Side-chain recognition between a minibinder and a sigma factor

The target was an RNA polymerase sigma factor from the Bacteroidota/Chlorobiota group.

Target sequence: MFILNEEKLLKELDNDPHKFGEIYEAFYKKIFGYVFRRTMDYDAAKDIAAETFLKAYTGIAKFKYRNISVLYWLYRIATNELNKYFNSRKYMPESLSRIYEEYGVDITDYSNAETERIMLEEDLEKHREFMRINVLIKKLDIKYQEVISLRFFEQKSIKEIAVILNKKEGTVKSLLSRGIDKLKGNITRTKK

Starting binder sequence: SLEEAFEKLESLVNEYDDLIDELKEEAKKSGNKESIEKALAILESVKSYLYGLLRIVEEIQEDD

This is the structural model for those sequences.
Amino acid sequence: MFILNEEKLLKELDNDPHKFGEIYEAFYKKIFGYVFRRTMDYDAAKDIAAETFLKAYTGIAKFKYRNISVLYWLYRIATNELNKYFNSRKYMPESLSRIYEEYGVDITDYSNAETERIMLEEDLEKHREFMRINVLIKKLDIKYQEVISLRFFEQKSIKEIAVILNKKEGTVKSLLSRGIDKLKGNITRTKK
Amino acid sequence: SLEEAFEKLESLVNEYDDLIDELKEEAKKSGNKESIEKALAILESVKSYLYGLLRIVEEIQEDD
């Protein structure tokens, strides 16, 4: 049923490019959320999401013969744009702890957009724990971040991740297992 | 500890849930819709991230 709606929409795009707006409206929030959770940077997430949909728009004519869902294809484009973003950052060699502080401040600033904000000492400690784990995830090689994000933040199955990343299911399982093992060692460890 | 991390993250998810509900109510009353929509997009995404972290911690806590 969902597949049938996509087939009809893809046929209609040949005659009416404005129909691409229906794809945008259906999936923008999912793609933005994915990119935001990968970057933790609102402005970067907006730019990467916009580039994702621009590339989808220009490539949609060829896509209709690939036999994969539009949403999974959008995730694939977004993942490729994220890889470009992470590989092109020049300030990354400075310090991961500085990235942690900047993202933590950004999250706090976003929260302060509301009219009522209480920064109790307990709330600060909860946010520090969140930020600690976030830093550990962001230190992983990109290949582990991809599969962990799709599995746990986007709630995709192994099968779905394999389609999104164009990888075998066995490879996805292996990447997930290794990624979780690396996090387990870092999350549970105190310095020795 | 992992148990403490889970409890803190779970508590934080609940707090973000409450903040999101309050902000949605403010959006109905206020003319500041653009800034409120930005805040909602961020808070919803952070809540989803926190929820995913809980699942990761559960995965790590597997019993022998």

All structures were computed, and the effect of each change was inferred from those predictions rather than measured.

The first round combined L19E, K38M and I42F. Binder Leu19 had no steady target contact, Lys38 lay against target Tyr42 and Tyr110, and Ile42 touched both tyrosines and Phe36. The set was expected to hurt, so the starting design remained the parent. Glu19 found no partner, Met38 only grazed the target, and Phe42 gained target Phe32 and Glu116 but lost Tyr110. The binder shifted and lost hydrogen bonds to target His127 and Lys138, perhaps to accommodate the ring.

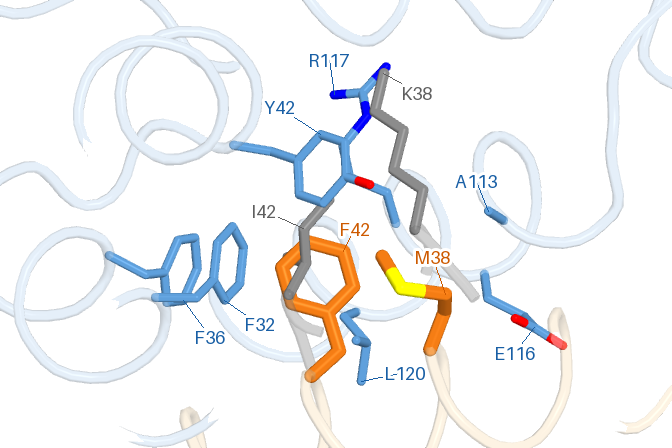
I42F and K38M near target Phe32, Phe36, Tyr42 and Glu116, with old side chains gray, new ones orange and target residues blue. The close-ups each come from a single predicted structure, whose polar contacts are dashed; the text follows the consensus of the predictions, so the two can differ.

Next came L12Y and L19A, the first replacing a leucine that rested on target Lys126 and His127. This pair was expected to hurt and was dropped. Ala19 touched nothing steadily, while Tyr12 traded Lys126 for Phe130. Its bulk may have driven the accompanying shift, which broke the salt bridge from binder Glu15 to target Lys126.

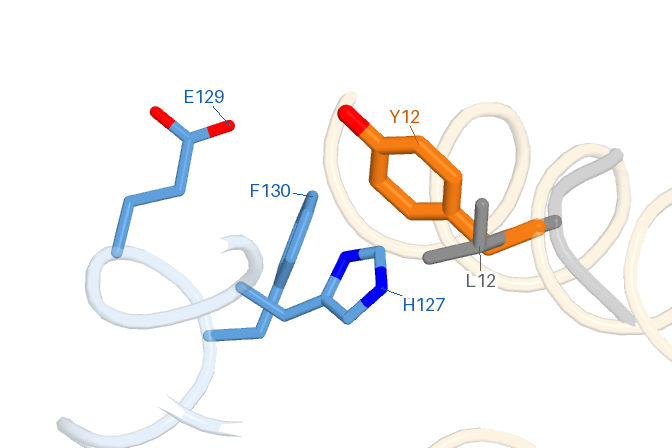
L12Y beside target His127, Glu129 and Phe130, with the old binder laid onto the new pose.

K38E and R55D reversed two charges, at the lysine beside target Tyr42 and Tyr110 and an arginine lying on target Phe152. They were expected to hurt badly and were discarded. No reliable binding arrangement emerged. Both new side chains were shorter and may have covered the aromatic rings less well.

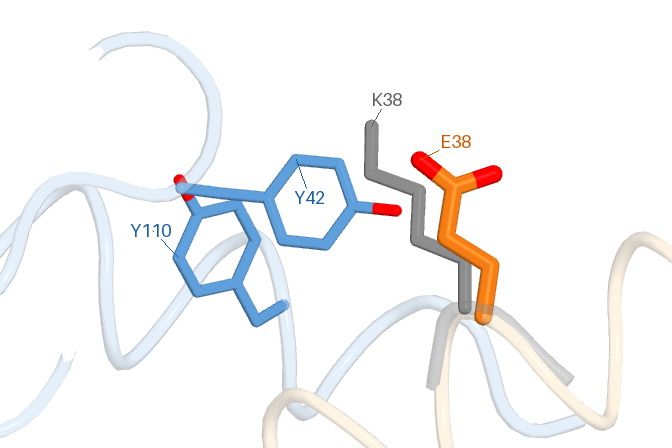
K38E near target Tyr42 and Tyr110, with the variant laid onto the parent's pose.

The fourth round paired I42M with I56F. Binder Ile42 sat on target Phe36, Tyr42 and Tyr110, and Ile56 on Phe152 and Phe153. Expected to hurt greatly, the pair was rejected. The binder could not be placed with confidence although both positions stayed hydrophobic, suggesting that shape mattered at one or both.

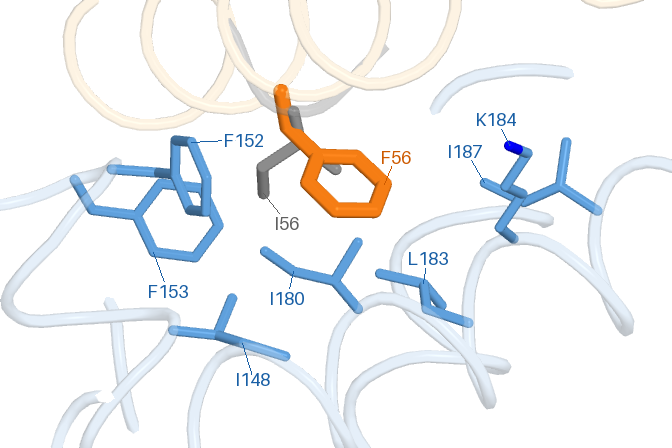
I56F among target Ile148, Phe152, Phe153 and Leu183.

L12P, L19Y and L43I followed. Of the old binder residues, only Leu12 steadily touched the target, at Lys126 and His127. The combination was expected to hurt, and the parent stood. Pro12 kept only His127, the other two replacements made no lasting contact, and the binder moved. Proline lacks the backbone hydrogen that a helix needs, so it may have distorted the first helix.

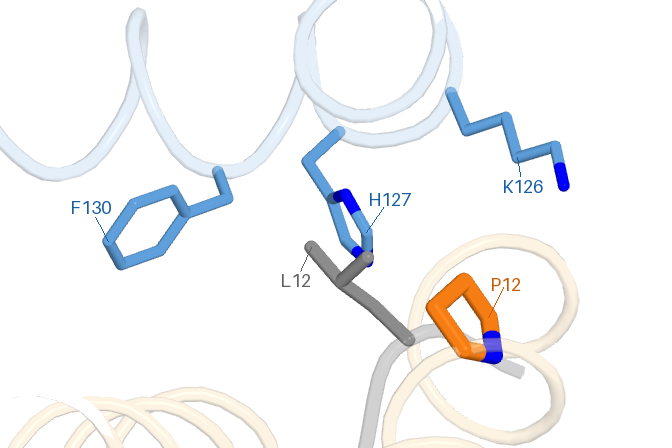
L12P beside target Lys126, His127 and Phe130.

In the sixth round, K8I and R55E replaced a lysine that formed a salt bridge with target Glu125 and touched Glu129, and the arginine on Phe152. Together they were expected to help, and the variant became the parent. Ile8 lay against target Lys126 and Glu129, whose carbon stems can support a hydrophobic neighbor. Glu55 kept Phe152 and hydrogen-bonded to target Gln155, while binder Leu19 reached Ile118. These gains probably outweighed the lost salt bridge, though neither replacement was tested alone.

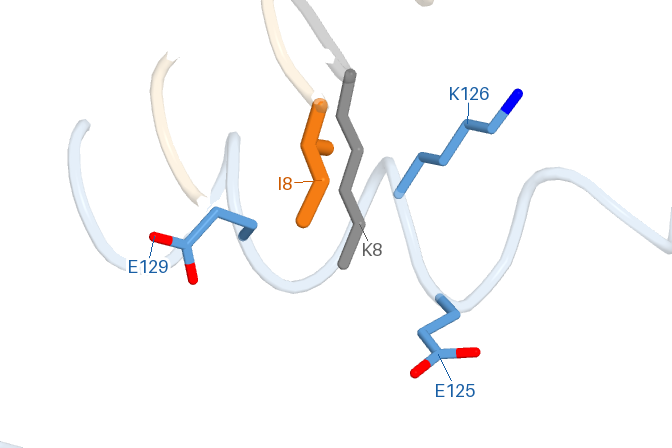
K8I beside target Glu125, Lys126 and Glu129.

L12V, L19M and E44R were then tried. In the new parent, Leu12 touched target Lys126, Leu19 touched Ile118, and Glu44 brushed Arg37. The three were expected to hurt and were not kept. Val12 barely reached target Leu120 and Asp123, Met19 lost its contact, and Arg44 approached target Lys29. Poorer packing and repulsion between positive charges could both have contributed, and the binder shifted, losing hydrogen bonds to Lys126 and His127.

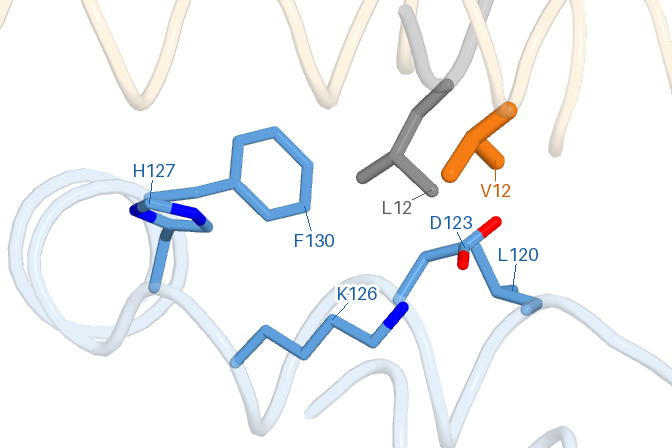
L12V near target Leu120, Asp123, Lys126 and His127.

The eighth round introduced E22R and V46Y. Binder Glu22 formed a salt bridge with target Arg117, and Val46 nestled against Phe36, Tyr103 and Phe130. This variant was expected to hurt and was set aside. Tyr46 gave up Tyr103 but added target Met40, Leu96 and Ile99, whereas Arg22 had no steady partner. Losing the salt bridge may have cost more than the wider packing returned.

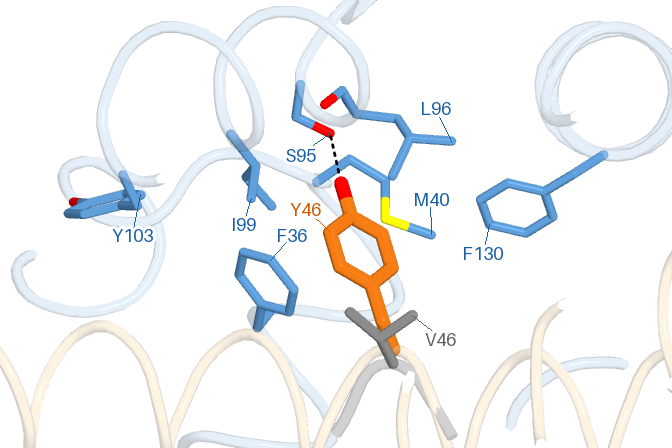
V46Y among target Phe36, Met40, Leu96, Ile99 and Phe130.

E22S and V46A put small residues in place of the same Arg117 partner and the valine among the three aromatic rings. They were expected to hurt severely, leaving the parent unchanged. Ser22 made no steady contact and Ala46 touched only target Leu96. The salt bridge was again gone, and alanine was probably too small to fill the hydrophobic site.

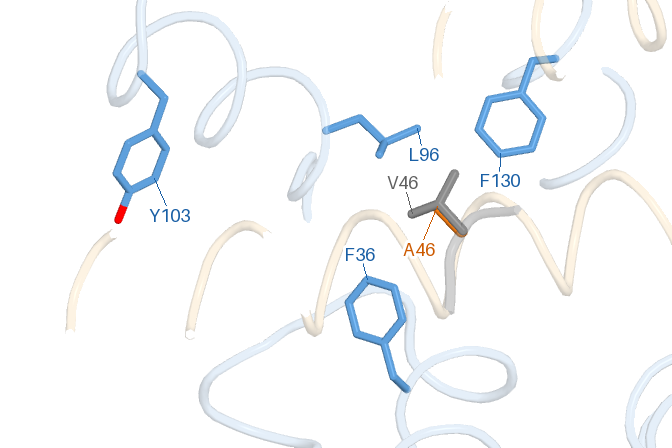
V46A near target Phe36, Leu96, Tyr103 and Phe130.

The tenth round tested E22W, again at the glutamate paired with target Arg117, and I60D, at an isoleucine resting on target Lys184. The pair was expected to hurt substantially and was abandoned. The prediction gave no dependable complex. Besides the loss of Glu22, a plausible cost was placing a charge near hydrophobic target Ile180, Leu183 and Ile187.

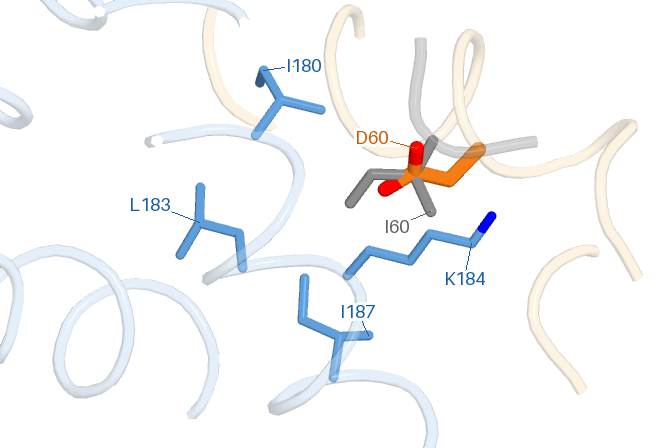
I60D near target Ile180, Leu183, Lys184 and Ile187, with the variant laid onto the parent's pose.

V46Y returned alongside Y49M and I60M. Binder Val46 touched target Phe36, Tyr103 and Phe130, and Ile60 touched Lys184. Tyr49 lay on Arg37, Phe130, Asn134 and Phe153, with a hydrogen bond to Asn134. These replacements were expected to help, and all three entered the parent. Tyr46 now met Phe36, Met40, His127 and Phe130. Met49 lost the hydrogen bond but kept its neighbors and added Met40. Met60 spread over Ile180, Leu183, Lys184 and Ile187, with a backbone hydrogen bond to Lys184. Flexible methionines probably suited these largely nonpolar surfaces, and Met49 may have left room for Tyr46, but the credit could not be divided.

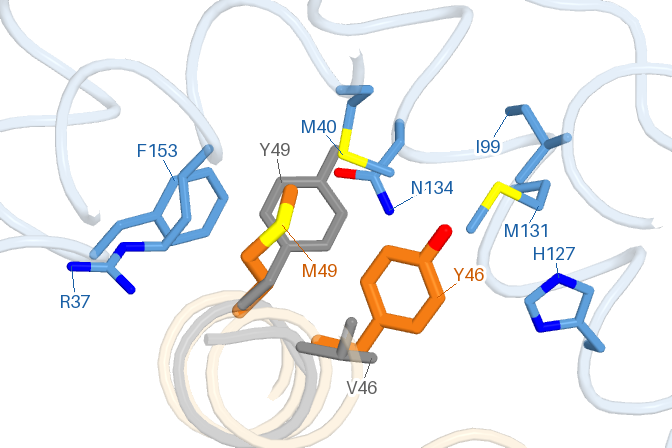
Y49M and V46Y near target Arg37, Met40, His127, Asn134 and Phe153.

The twelfth round joined K38E to G52Y. Binder Lys38 leaned on target Tyr42, and Gly52 lay just within reach of Phe152 and Phe153. The variant was expected to hurt badly and went no further. No convincing placement was found. Tyrosine may have crowded the two rings, although K38E had already accompanied one such result.

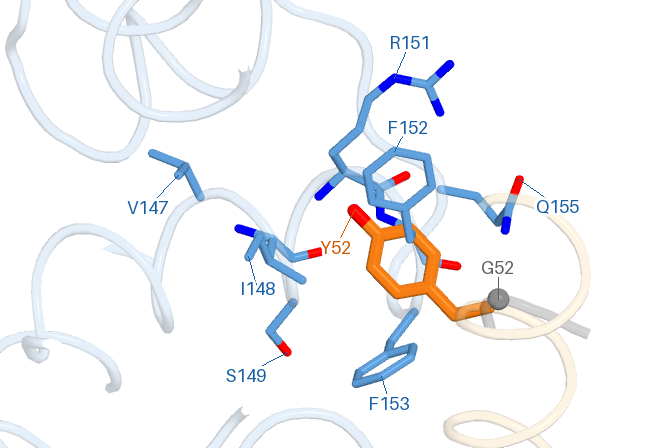
G52Y near target Ile148, Phe152 and Phe153, with the variant laid onto the parent's pose.

I8M and Y46K changed the isoleucine on target Lys126 and Glu129 and the tyrosine among Phe36, Met40, His127 and Phe130. Both were dropped, as the pair was expected to hurt. In a shifted complex, Met8 added Phe130, but Lys46 held only Phe36 and Met40. A slender, charged chain was probably a poor substitute for the ring.

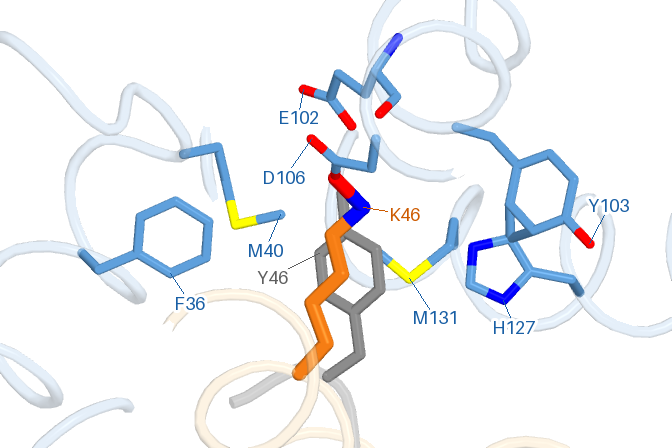
Y46K near target Phe36, Met40, Tyr103 and His127.

L23W and I42D came next. Binder Leu23 touched target Tyr110, and Ile42 touched Phe36, Tyr42 and Tyr103. They were expected to hurt heavily, and the parent was retained. The binder's position became uncertain. Burying aspartate among aromatic rings was a likely penalty, though the bulky tryptophan could also have interfered.

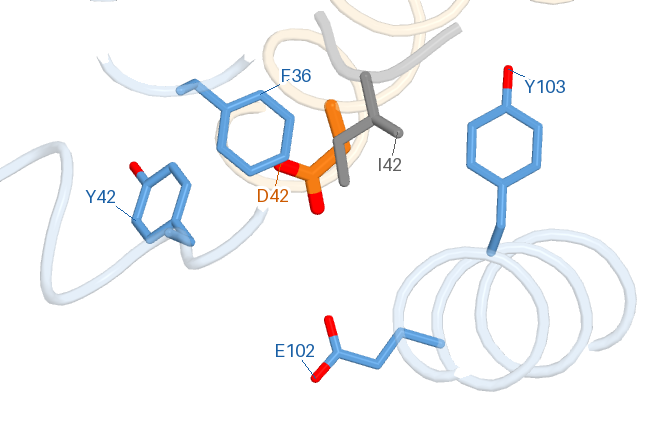
I42D among target Phe36, Tyr42, Glu102 and Tyr103.

The fifteenth round combined E22R with S48T. Binder Glu22 by then had no steady partner, while Ser48 touched target Arg37 and hydrogen-bonded to the backbone of Phe153. The pair was expected to help and was carried forward. Arg22 lay against target Ile118 and hydrogen-bonded to its backbone. Thr48 lost the serine's bond but packed against both Arg37 and Phe153, plausibly aided by its extra methyl group. Unlike in the eighth round, E22R had no salt bridge to sacrifice, which may help explain the different result.

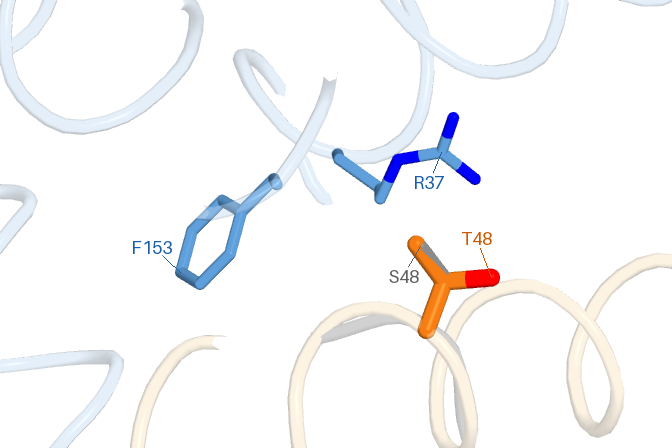
S48T beside target Arg37 and Phe153.

Y46L and G52I replaced the tyrosine touching target Phe36, Met40, Ile107, His127 and Phe130, and the glycine skimming Phe152 and Phe153. This combination was expected to hurt greatly and was rejected. It yielded no trustworthy complex. Leucine may have underfilled the tyrosine's site, or isoleucine may have lacked room at position 52.

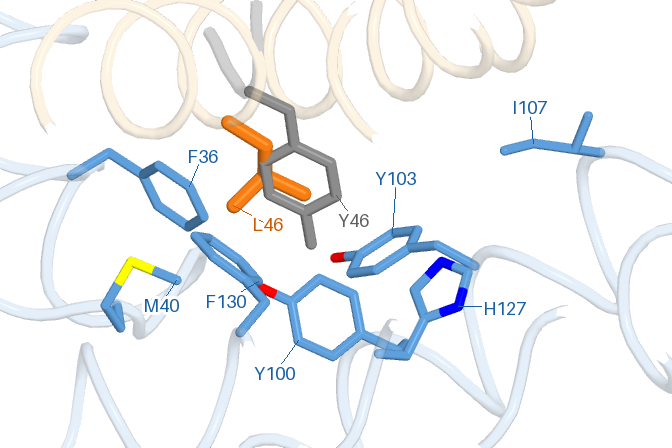
Y46L among target Phe36, Met40, Ile107, His127 and Phe130.

The best design came from the fifteenth round and carried K8I, E22R, V46Y, S48T, Y49M, R55E and I60M. Its interface was confidently modelled, and the replacements together were expected to help greatly relative to the start.

Its sequence was: SLEEAFEILESLVNEYDDLIDRLKEEAKKSGNKESIEKALAILESYKTMLYGLLEIVEEMQEDD

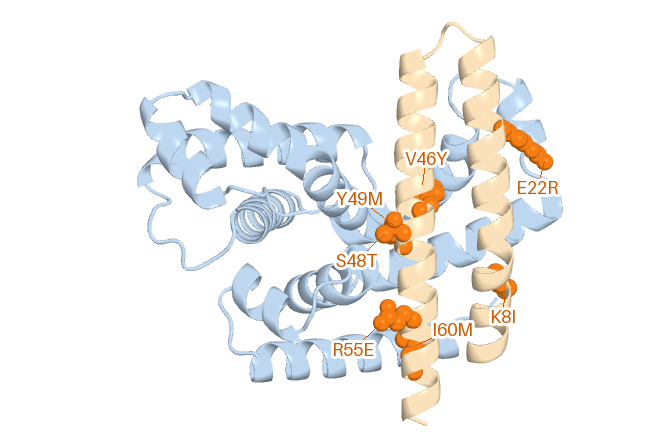
The whole final complex, with the target pale blue, the binder pale orange and side chains that differ from the start as orange spheres.

The predictions favored a largely hydrophobic face fitted to the target's aromatic residues. On the binder's second helix, Ile42 and Tyr46 covered target Phe36, while Tyr46, Met49, Leu50 and Leu53 surrounded Phe130. Thr48, Met49 and Leu53 met Phe153, Ile56 met Phe152, and the long, nonpolar Met60 reached Ile180, Leu183 and Ile187. On the first helix, aliphatic Ile8 and Leu12 lay along target Lys126, and Leu19 touched Ile118 and Met119. Polar contacts complemented this packing: binder Tyr16 bonded to His127, Arg22 to the backbone of Ile118, and Glu55 to Gln155 and, through a salt bridge, Arg151.

The predictions also favored keeping binder Leu12, Lys38, Ile42 and Gly52, since every variant that changed one of them was expected to hurt. They argued against aspartate at positions 42 and 60, alanine, leucine or lysine at 46, and added bulk at 52 or 56. Because every round combined replacements, these preferences remained inferences, and the mixed results for E22R and V46Y suggested that a side chain's value depended on the rest of the design.